# Nanobody design against a Streptomyces acyl carrier protein

Target acyl carrier protein: MTNVDMRISDILTGKLDVDPADVTPGASFEDLGLDSLAIVEFTEILQETFEVTFTDDDVSEVDSLADVSTLLRRRGVDV

Starting nanobody, numbered sequentially along its chain: QVQLQESGGGLVQPGGSLRLSCAASGTGAGIYWMGWYRQAPGKERELVASIRFDGSTKYAESVEGRFTISRDNVKNTLYLQMNSLKPEDTAMYYCRDMIMKSWGQGTQVTVSS

Predicted complex (target, then binder):
């Protein structure tokens, strides 16, 4: 598990009240129990935490935690 | 699931105006990061306008200055005000929730003499 993956997990479990047992690389946002508002909040926290800006295409392409890691790497975050 | 229903399309003369609406419903429904897309005959679906959670907007170059996207978070309704319509704006217009990846069924806009 990378430093970025641990930070993502900490955001989910610490700020969004996600059950740690549900946090796996392939988990979808639905698997994590996130509704649309929670997903937006997650996106905002990610942008602030990693100092990145997501585009309309970025948001449209992301469905899982693995996708989040891929997106962050494309935006220059060391995964 | 978020369900989206577009309305307000129709036949209008060049230079005219239309206002499209997109009503959102469903468990936990909210419209936070939304877009209007269009698909003209024989073309691919293209993003026309988007509005983000913080209210910031973006427009395709072909419609900038003529179209305005807005939303009403109390009614969970997305709008597209279309002014100075041209024949090339003829298309099926679709509402999309970019967070939930949901599409509406579309509303036809036809700009013709």
């Amino acid at each position: 598990m990378t430093n970025v993956d641990m930070r993502i997990s900490d955001i989910l479990t610490g700020k969004l009240d996600v059950d740690p047992a549900d946090v796996t690389p392939g988990a979808s946002f639905e698997d994590l129990g996130l509704d649309s508002l929670a997903i937006v909040e997650f996106t905002e926290i990610l942008q602030e935490t990693f100092e990145v800006t997501f585009t309309d295409d970025d948001v449209s392409e992301v469905d899982s935690l693995a996708d989040v890691s891929t997106l962050l790497r494309r935006r220059g975050v060391d995964v | 699931q978020v369900q989206l229903q577009e309305s307000g399309g129709g036949l209008v003369q060049p230079g005219g105006s239309l206002r499209l609406s997109c009503a959102a419903s469903g468990t936990g429904a909210g419209i936070y990061w939304m877009g209007w897309y269009r698909q003209a005959p024989g073309k691919e679906r293209e993003l026309v306008a988007s509005i983000r959670f913080d209210g910031s907007t973006k427009y395709a170059e072909s419609v900038e200055g003529r179209f305005t996207i807005s939303r009403d978070n109390v009614k969970n309704t997305l709008y597209l005000q279309m002014n100075s319509l041209k024949p090339e704006d003829t298309a099926m217009y679709y509402c999309r929730d970019m967070i939930m990846k949901s599409w509406g069924q579309g509303t036809q806009v036809t700009v013709s003499s």

Every structure and binding outcome here is a computed prediction, and none comes from an assay.

## CDR1 and the target's Ser36–Val40 stretch

Step 1. Problem: What is the predicted impact of Y32T+K58H+M100S on binding strength?

Solution: It decreases, so the starting design remains the incumbent, the best so far. The binder's Tyr32 lies against target Ser36, Leu37 and Val40, its Met100 meets Ser36, and its Lys58 grazes target Asp56. The variant has no reliable pose, and no single swap can be blamed.

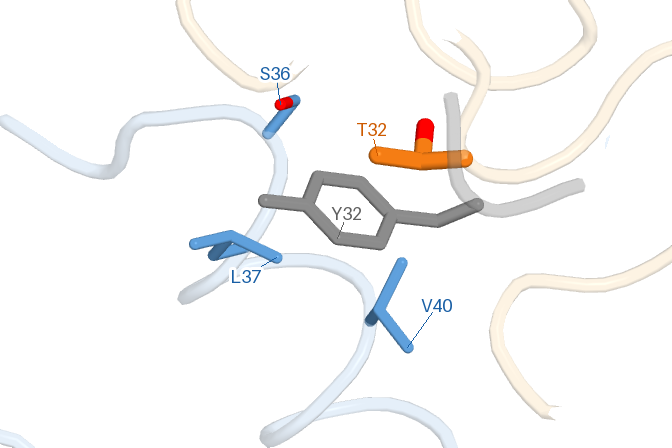
Y32T beside target Ser36, Leu37 and Val40, with the old side chain gray, the new one orange and target residues blue. Here and below, any dashes link polar atoms that lie close in one sampled model; a bond that most other predictions lack is treated as absent in the text.

Step 2. Problem: Does I31L improve predicted binding?

Solution: Yes, and it becomes the incumbent. Neither Ile31 nor Leu31 holds a lasting target contact, but the binder's Gly28 backbone gains a hydrogen bond to target Ser36. The benefit may come indirectly, through loop shape.

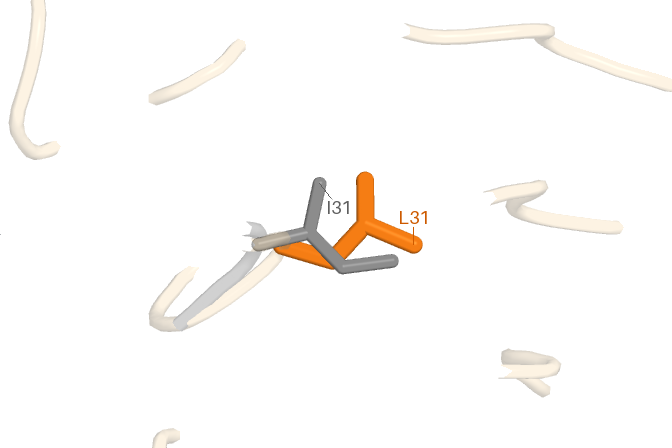
I31L, with no target residue close enough to draw.

Step 3. Problem: Is G30V predicted to bind more strongly than the incumbent?

Solution: No, far more weakly, and it is discarded. The binder's Gly30 has no stable contact, and Val30 only brushes target Ser36. The contacts do not explain so large a drop.

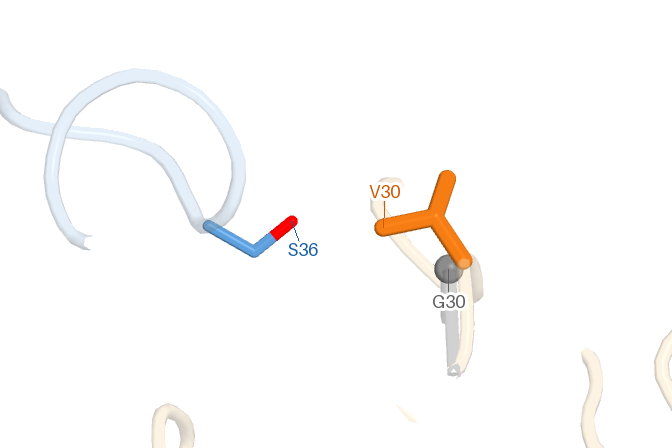
G30V beside target Ser36.

Step 4. Problem: Would you expect G30V+Y32A+W33L to strengthen, weaken or preserve binding?

Solution: It strengthens it, by this estimate, and all three swaps carry forward. Val30 now rests on target Leu37, while Ala32 keeps target Ser36 and Leu37 but releases Val40. Leu33 gives up tryptophan's hydrogen bond to target Asp56, lying against that residue and Val59.

Elsewhere, binder Tyr37 gains a hydrogen bond to target Asp57, Leu47 shifts from Asp56 to Asp57, and Ser50 nestles against Asp56. The binder's Gly28 bond and Phe53's contact with target Val40 disappear. Trimming two aromatics may let the binder reseat and accommodate Val30, though neither trim is isolated.

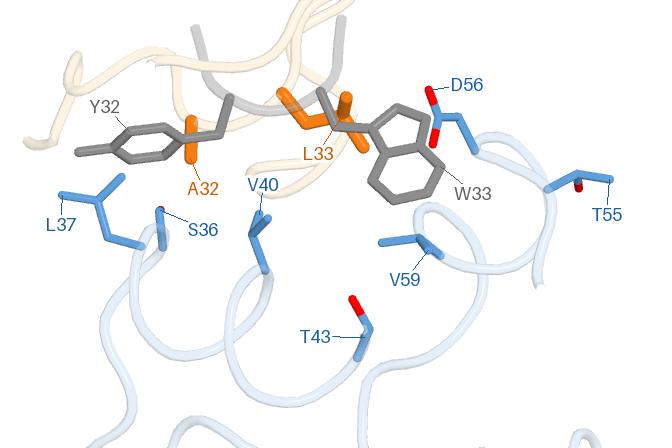
W33L and Y32A with target Ser36, Leu37, Val40, Asp56 and Val59.

Step 5. Problem: How does A32L+L33V+K58V affect predicted binding strength?

Solution: It falls sharply, and the incumbent stays. Leu32 reaches target Val40, but Val33 loses target Val59, and Val58 cannot keep lysine's salt bridge to target Asp56. Binder Ser50 also lets go of Asp56, and Val30 of Leu37. New hydrogen bonds from binder Tyr37 and Arg96 to target Ser60 apparently cannot compensate.

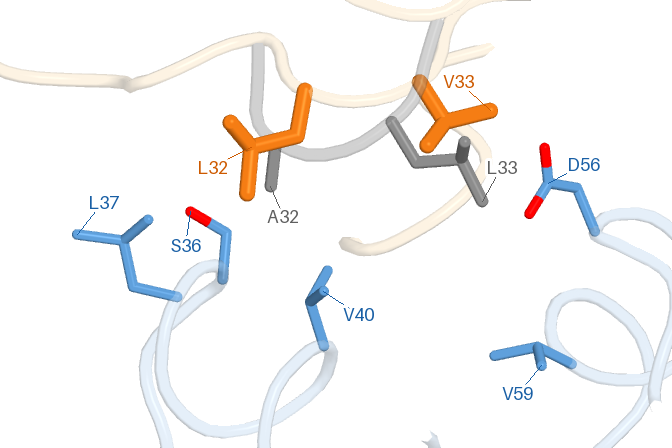
A32L and L33V with target Ser36, Leu37, Val40, Asp56 and Val59.

## CDR3 and its partner loops

Step 6. Problem: Does I99L represent a predicted improvement?

Solution: No, a large regression, so Ile99 stays. Isoleucine covers target Ser36, Ile39 and Val40, whereas leucine misses Val40. The binder's Ala32 backbone gains a hydrogen bond to Ser36, but binder Leu33, Tyr37 and Arg52 lose target Val59, Asp57 and Glu44, respectively. Both side chains are equally large and nonpolar, so shape probably matters here.

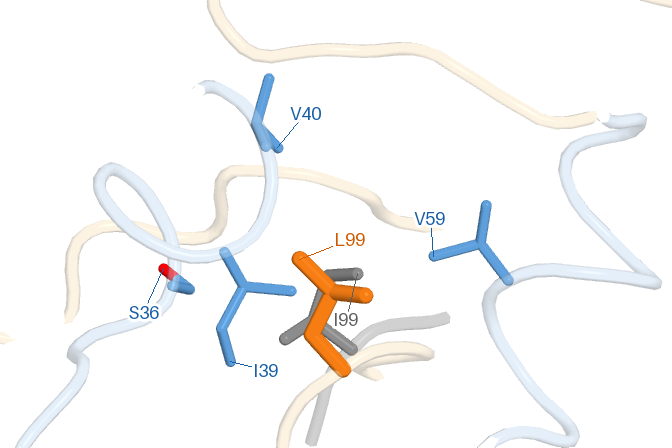
I99L with target Ser36, Ile39, Val40 and Val59.

Step 7. Problem: Is S50N+K58F+I99Q a stronger binder in the model?

Solution: No, much weaker, and it is dropped. The swaps replace the binder's Ser50 and Lys58, both polar partners of target Asp56, and put an amide where Ile99 meets target Ile39 and Val40. Any of these could matter, and no dependable pose emerges to separate them.

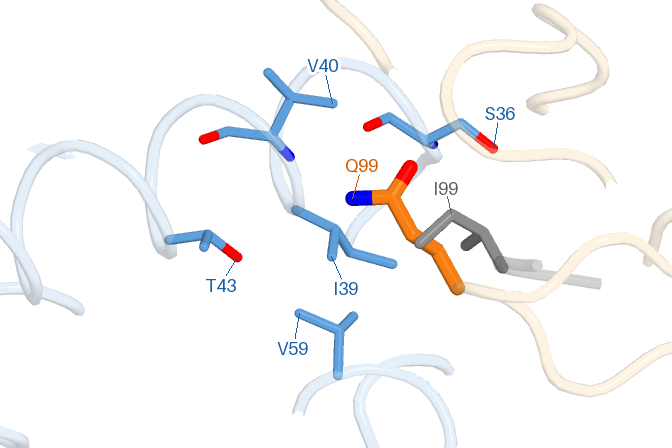
I99Q with target Ser36, Ile39, Val40, Thr43 and Val59.

Step 8. Problem: What is your best estimate for L33R+F53L+I99L?

Solution: It greatly weakens predicted binding and is set aside, with no trustworthy pose. Arg33 brings charge where leucine touches target Val59 and Asp56, and Leu53 removes the ring resting on target Leu37. Since I99L is costly alone, the other swaps cannot be judged.

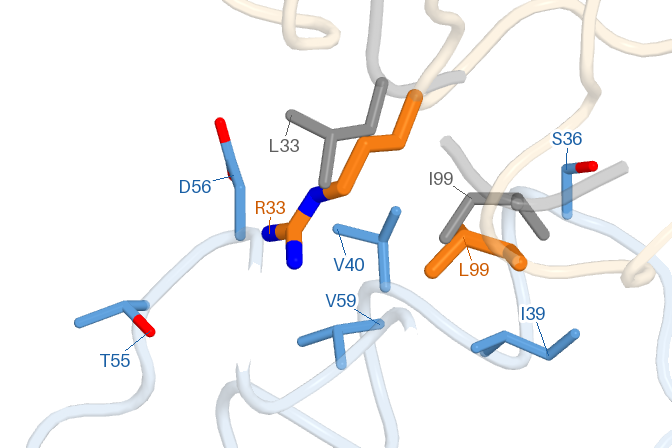
I99L and L33R with target Ser36, Ile39, Val40, Asp56 and Val59.

## Around the target's Asp56

Step 9. Problem: What does R52Y do to predicted binding strength?

Solution: It lowers it steeply, so Arg52 stays. This binder arginine forms salt bridges with target Glu44 and Asp56. The variant cannot be placed with confidence, plausibly because neutral tyrosine offers those acids no countercharge.

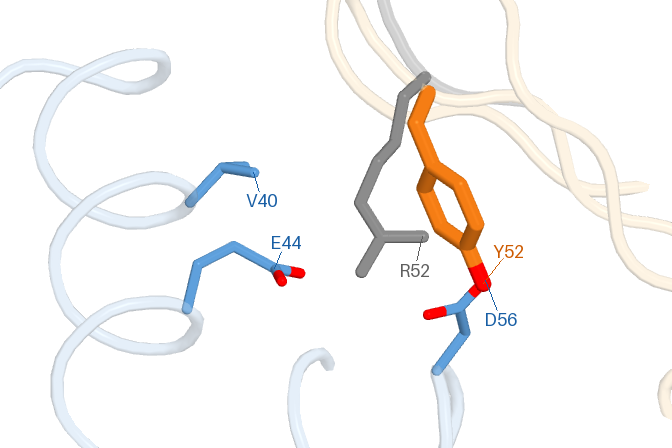
R52Y laid onto the earlier design's pose, with target Val40, Glu44 and Asp56.

Step 10. Problem: Is L33T an improvement in modelled binding?

Solution: No, a severe regression, and Leu33 is kept. Leucine spans target Asp56 and Val59, while the threonine variant has no convincing pose. Like valine in step 5, threonine may be too short to reach Val59.

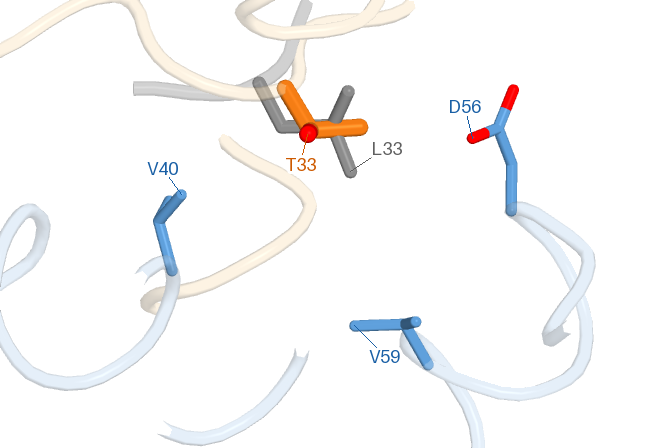
L33T with target Val40, Asp56 and Val59.

Step 11. Problem: Should we expect S50D to bind more strongly than the incumbent?

Solution: No, it is predicted to be far weaker and is discarded. The binder's Ser50 sits snugly against target Asp56 and hydrogen-bonds to it. The variant's pose is unresolved, but aspartate would plausibly crowd and repel that carboxylate.

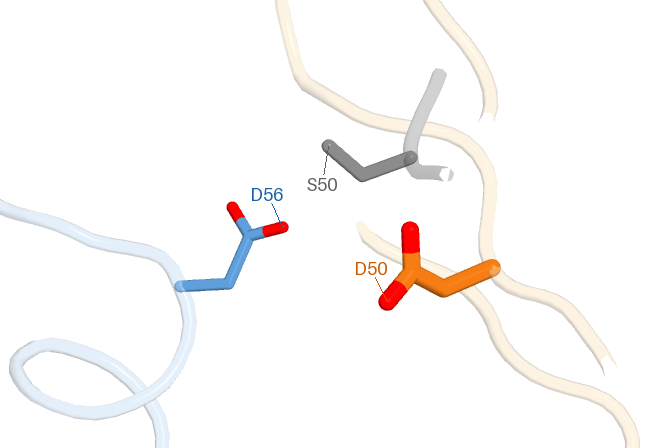
S50D beside target Asp56.

Step 12. Problem: Would you estimate that R52D strengthens, weakens or preserves binding?

Solution: It weakens it greatly, by this estimate, and the incumbent holds. An acid replaces the arginine bridging target Glu44 and Asp56, and no reliable pose results. Together with R52Y, this suggests that binder position 52 needs positive charge.

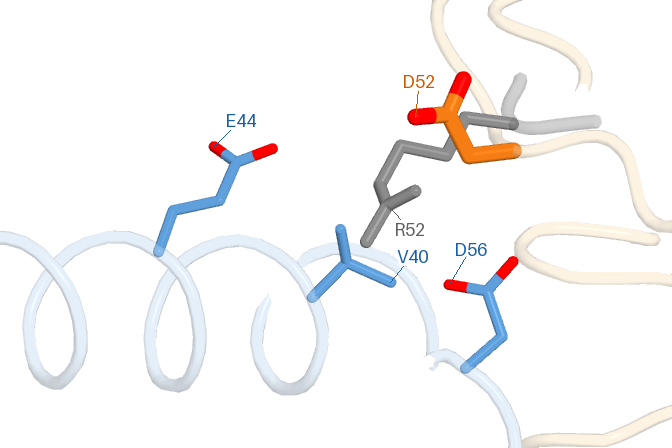
R52D with target Val40, Glu44 and Asp56.

Step 13. Problem: What impact is S50M+F53V+R96H predicted to have?

Solution: Binding strength decreases heavily, and none of the swaps is kept. Met50 lacks the hydroxyl that bonds to target Asp56, Val53 offers target Leu37 less surface than phenylalanine, and His96 replaces the arginine that hydrogen-bonds to target Ser60. With the pose uncertain, their shares remain unknown.

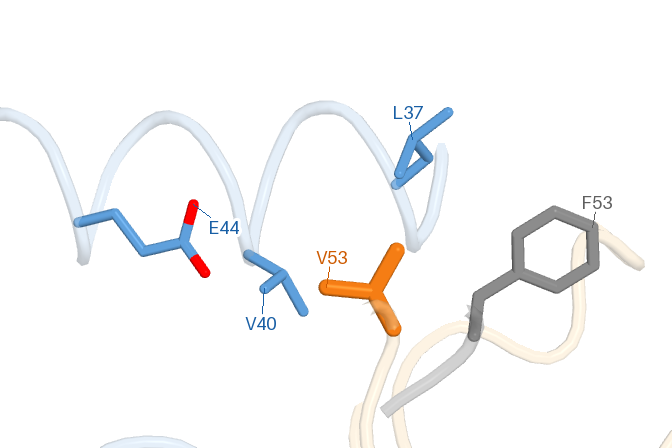
F53V with target Leu37, Val40 and Glu44.

## CDR2 and the neighbouring loops

Step 14. Problem: Does K58L+I99M+K101Q improve computed binding?

Solution: No, it is a major regression and is dropped. Binder Lys58 pairs with target Asp56, while Lys101 pairs with target Asp63 and hydrogen-bonds to the Ser60 backbone. Both charges vanish, and flexible methionine replaces branched Ile99. No credible pose emerges, though losing positive charge against an acidic surface is a plausible contributor.

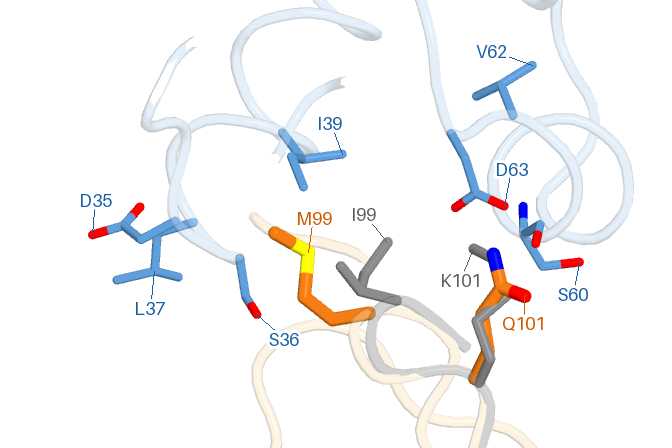
I99M and K101Q laid onto the earlier design's pose, with target Ser36, Ile39, Ser60 and Asp63.

Step 15. Problem: Is A32H+R52Y+F53V predicted to be stronger than the incumbent?

Solution: No, far weaker, so the incumbent stands. His32 adds bulk where alanine meets target Ser36 and Leu37, and Val53 shrinks another partner of Leu37. The pose is unreliable, and R52Y, which removes the salt bridges to target Glu44 and Asp56, could account for the drop alone.

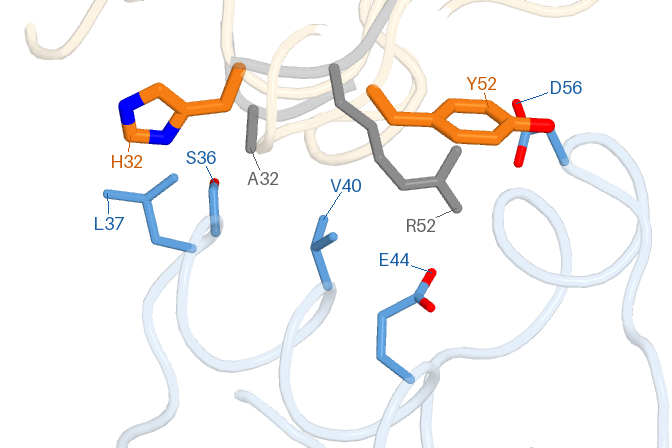
R52Y and A32H laid onto the earlier design's pose, with target Ser36, Leu37, Val40, Glu44 and Asp56.

Step 16. Problem: Could you estimate whether S50H strengthens, weakens or preserves binding?

Solution: It weakens predicted binding markedly, and Ser50 stays. Histidine can donate a hydrogen bond, yet the variant finds no settled pose. Its ring may be too large for serine's place against target Asp56.

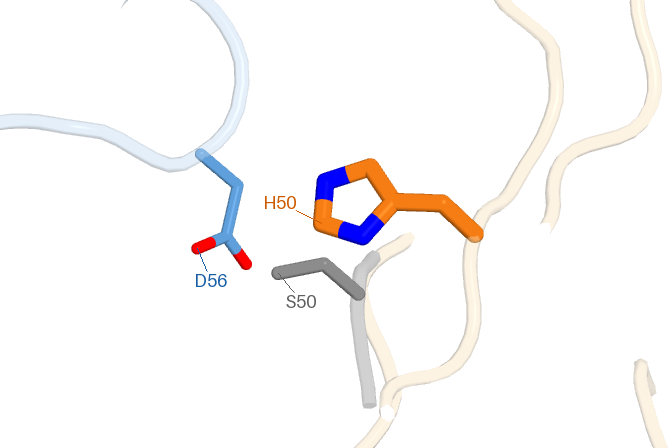
S50H beside target Asp56.

Step 17. Problem: How does A32R+S50A+I99V change modelled binding strength?

Solution: It decreases it greatly, and the variant is discarded. Arg32 brings bulk and charge beside target Leu37, Ala50 removes the hydroxyl serving target Asp56, and Val99 shortens the side chain covering target Ile39 and Val40. Without a dependable pose, the cause stays open.

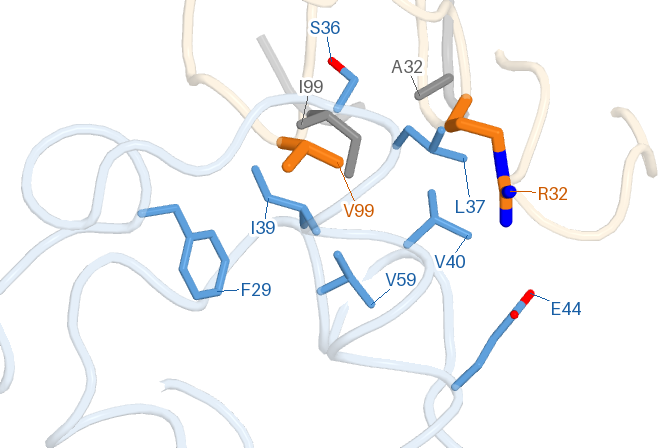
I99V and A32R with target Ser36, Leu37, Ile39, Val40 and Glu44.

Step 18. Problem: Does D54S represent an improvement in predicted binding?

Solution: Yes, and it becomes the incumbent. Neither Asp54 nor Ser54 makes a lasting target contact, but binder Arg52 now also lies against target Val40. Removing a negative charge may ease the approach to this acidic target, or free Arg52 to settle differently.

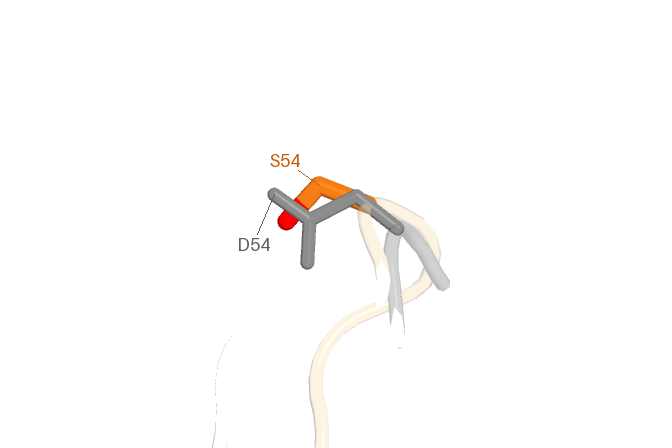
D54S, with no target residue close enough to draw.

## The whole interface

The best design combines G30V+I31L+Y32A+W33L+D54S. It is predicted to bind far better than the start, with a confidently modelled interface.

Its sequence: QVQLQESGGGLVQPGGSLRLSCAASGTGAVLALMGWYRQAPGKERELVASIRFSGSTKYAESVEGRFTISRDNVKNTLYLQMNSLKPEDTAMYYCRDMIMKSWGQGTQVTVSS

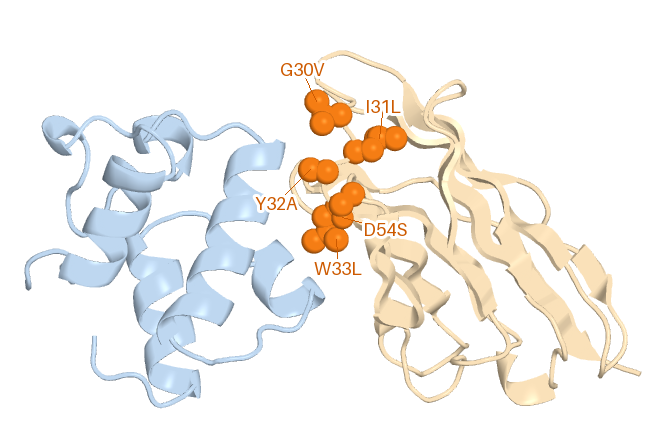
The whole final complex, target pale blue and binder pale orange, with side chains that differ from the start as orange spheres.

What does this target want from a binder? The predictions favor nonpolar cover for its Leu37, Ile39, Val40 and Val59. The binder's Ile99 covers Ile39 and Val40, and Leu33 reaches Val59. Val30, Ala32 and Phe53 meet Leu37, although Val30 is favored only alongside Ala32 and Leu33.

They also favor positive and polar partners for the target's acids: Arg52 for Glu44 and Asp56, and a small hydroxyl at position 50 for Asp56. Binder Lys58, Lys101 and Tyr37 serve target Asp56, Asp63 and Asp57, respectively, and Arg96 bonds to target Ser60, though none of these is tested alone. Away from direct contact, Leu31 and Ser54 are preferred.

The predictions disfavor acids at binder positions 50 and 52, bulk at 50, loss of charge at 52, a short side chain at 33, and even a change from isoleucine to leucine at 99.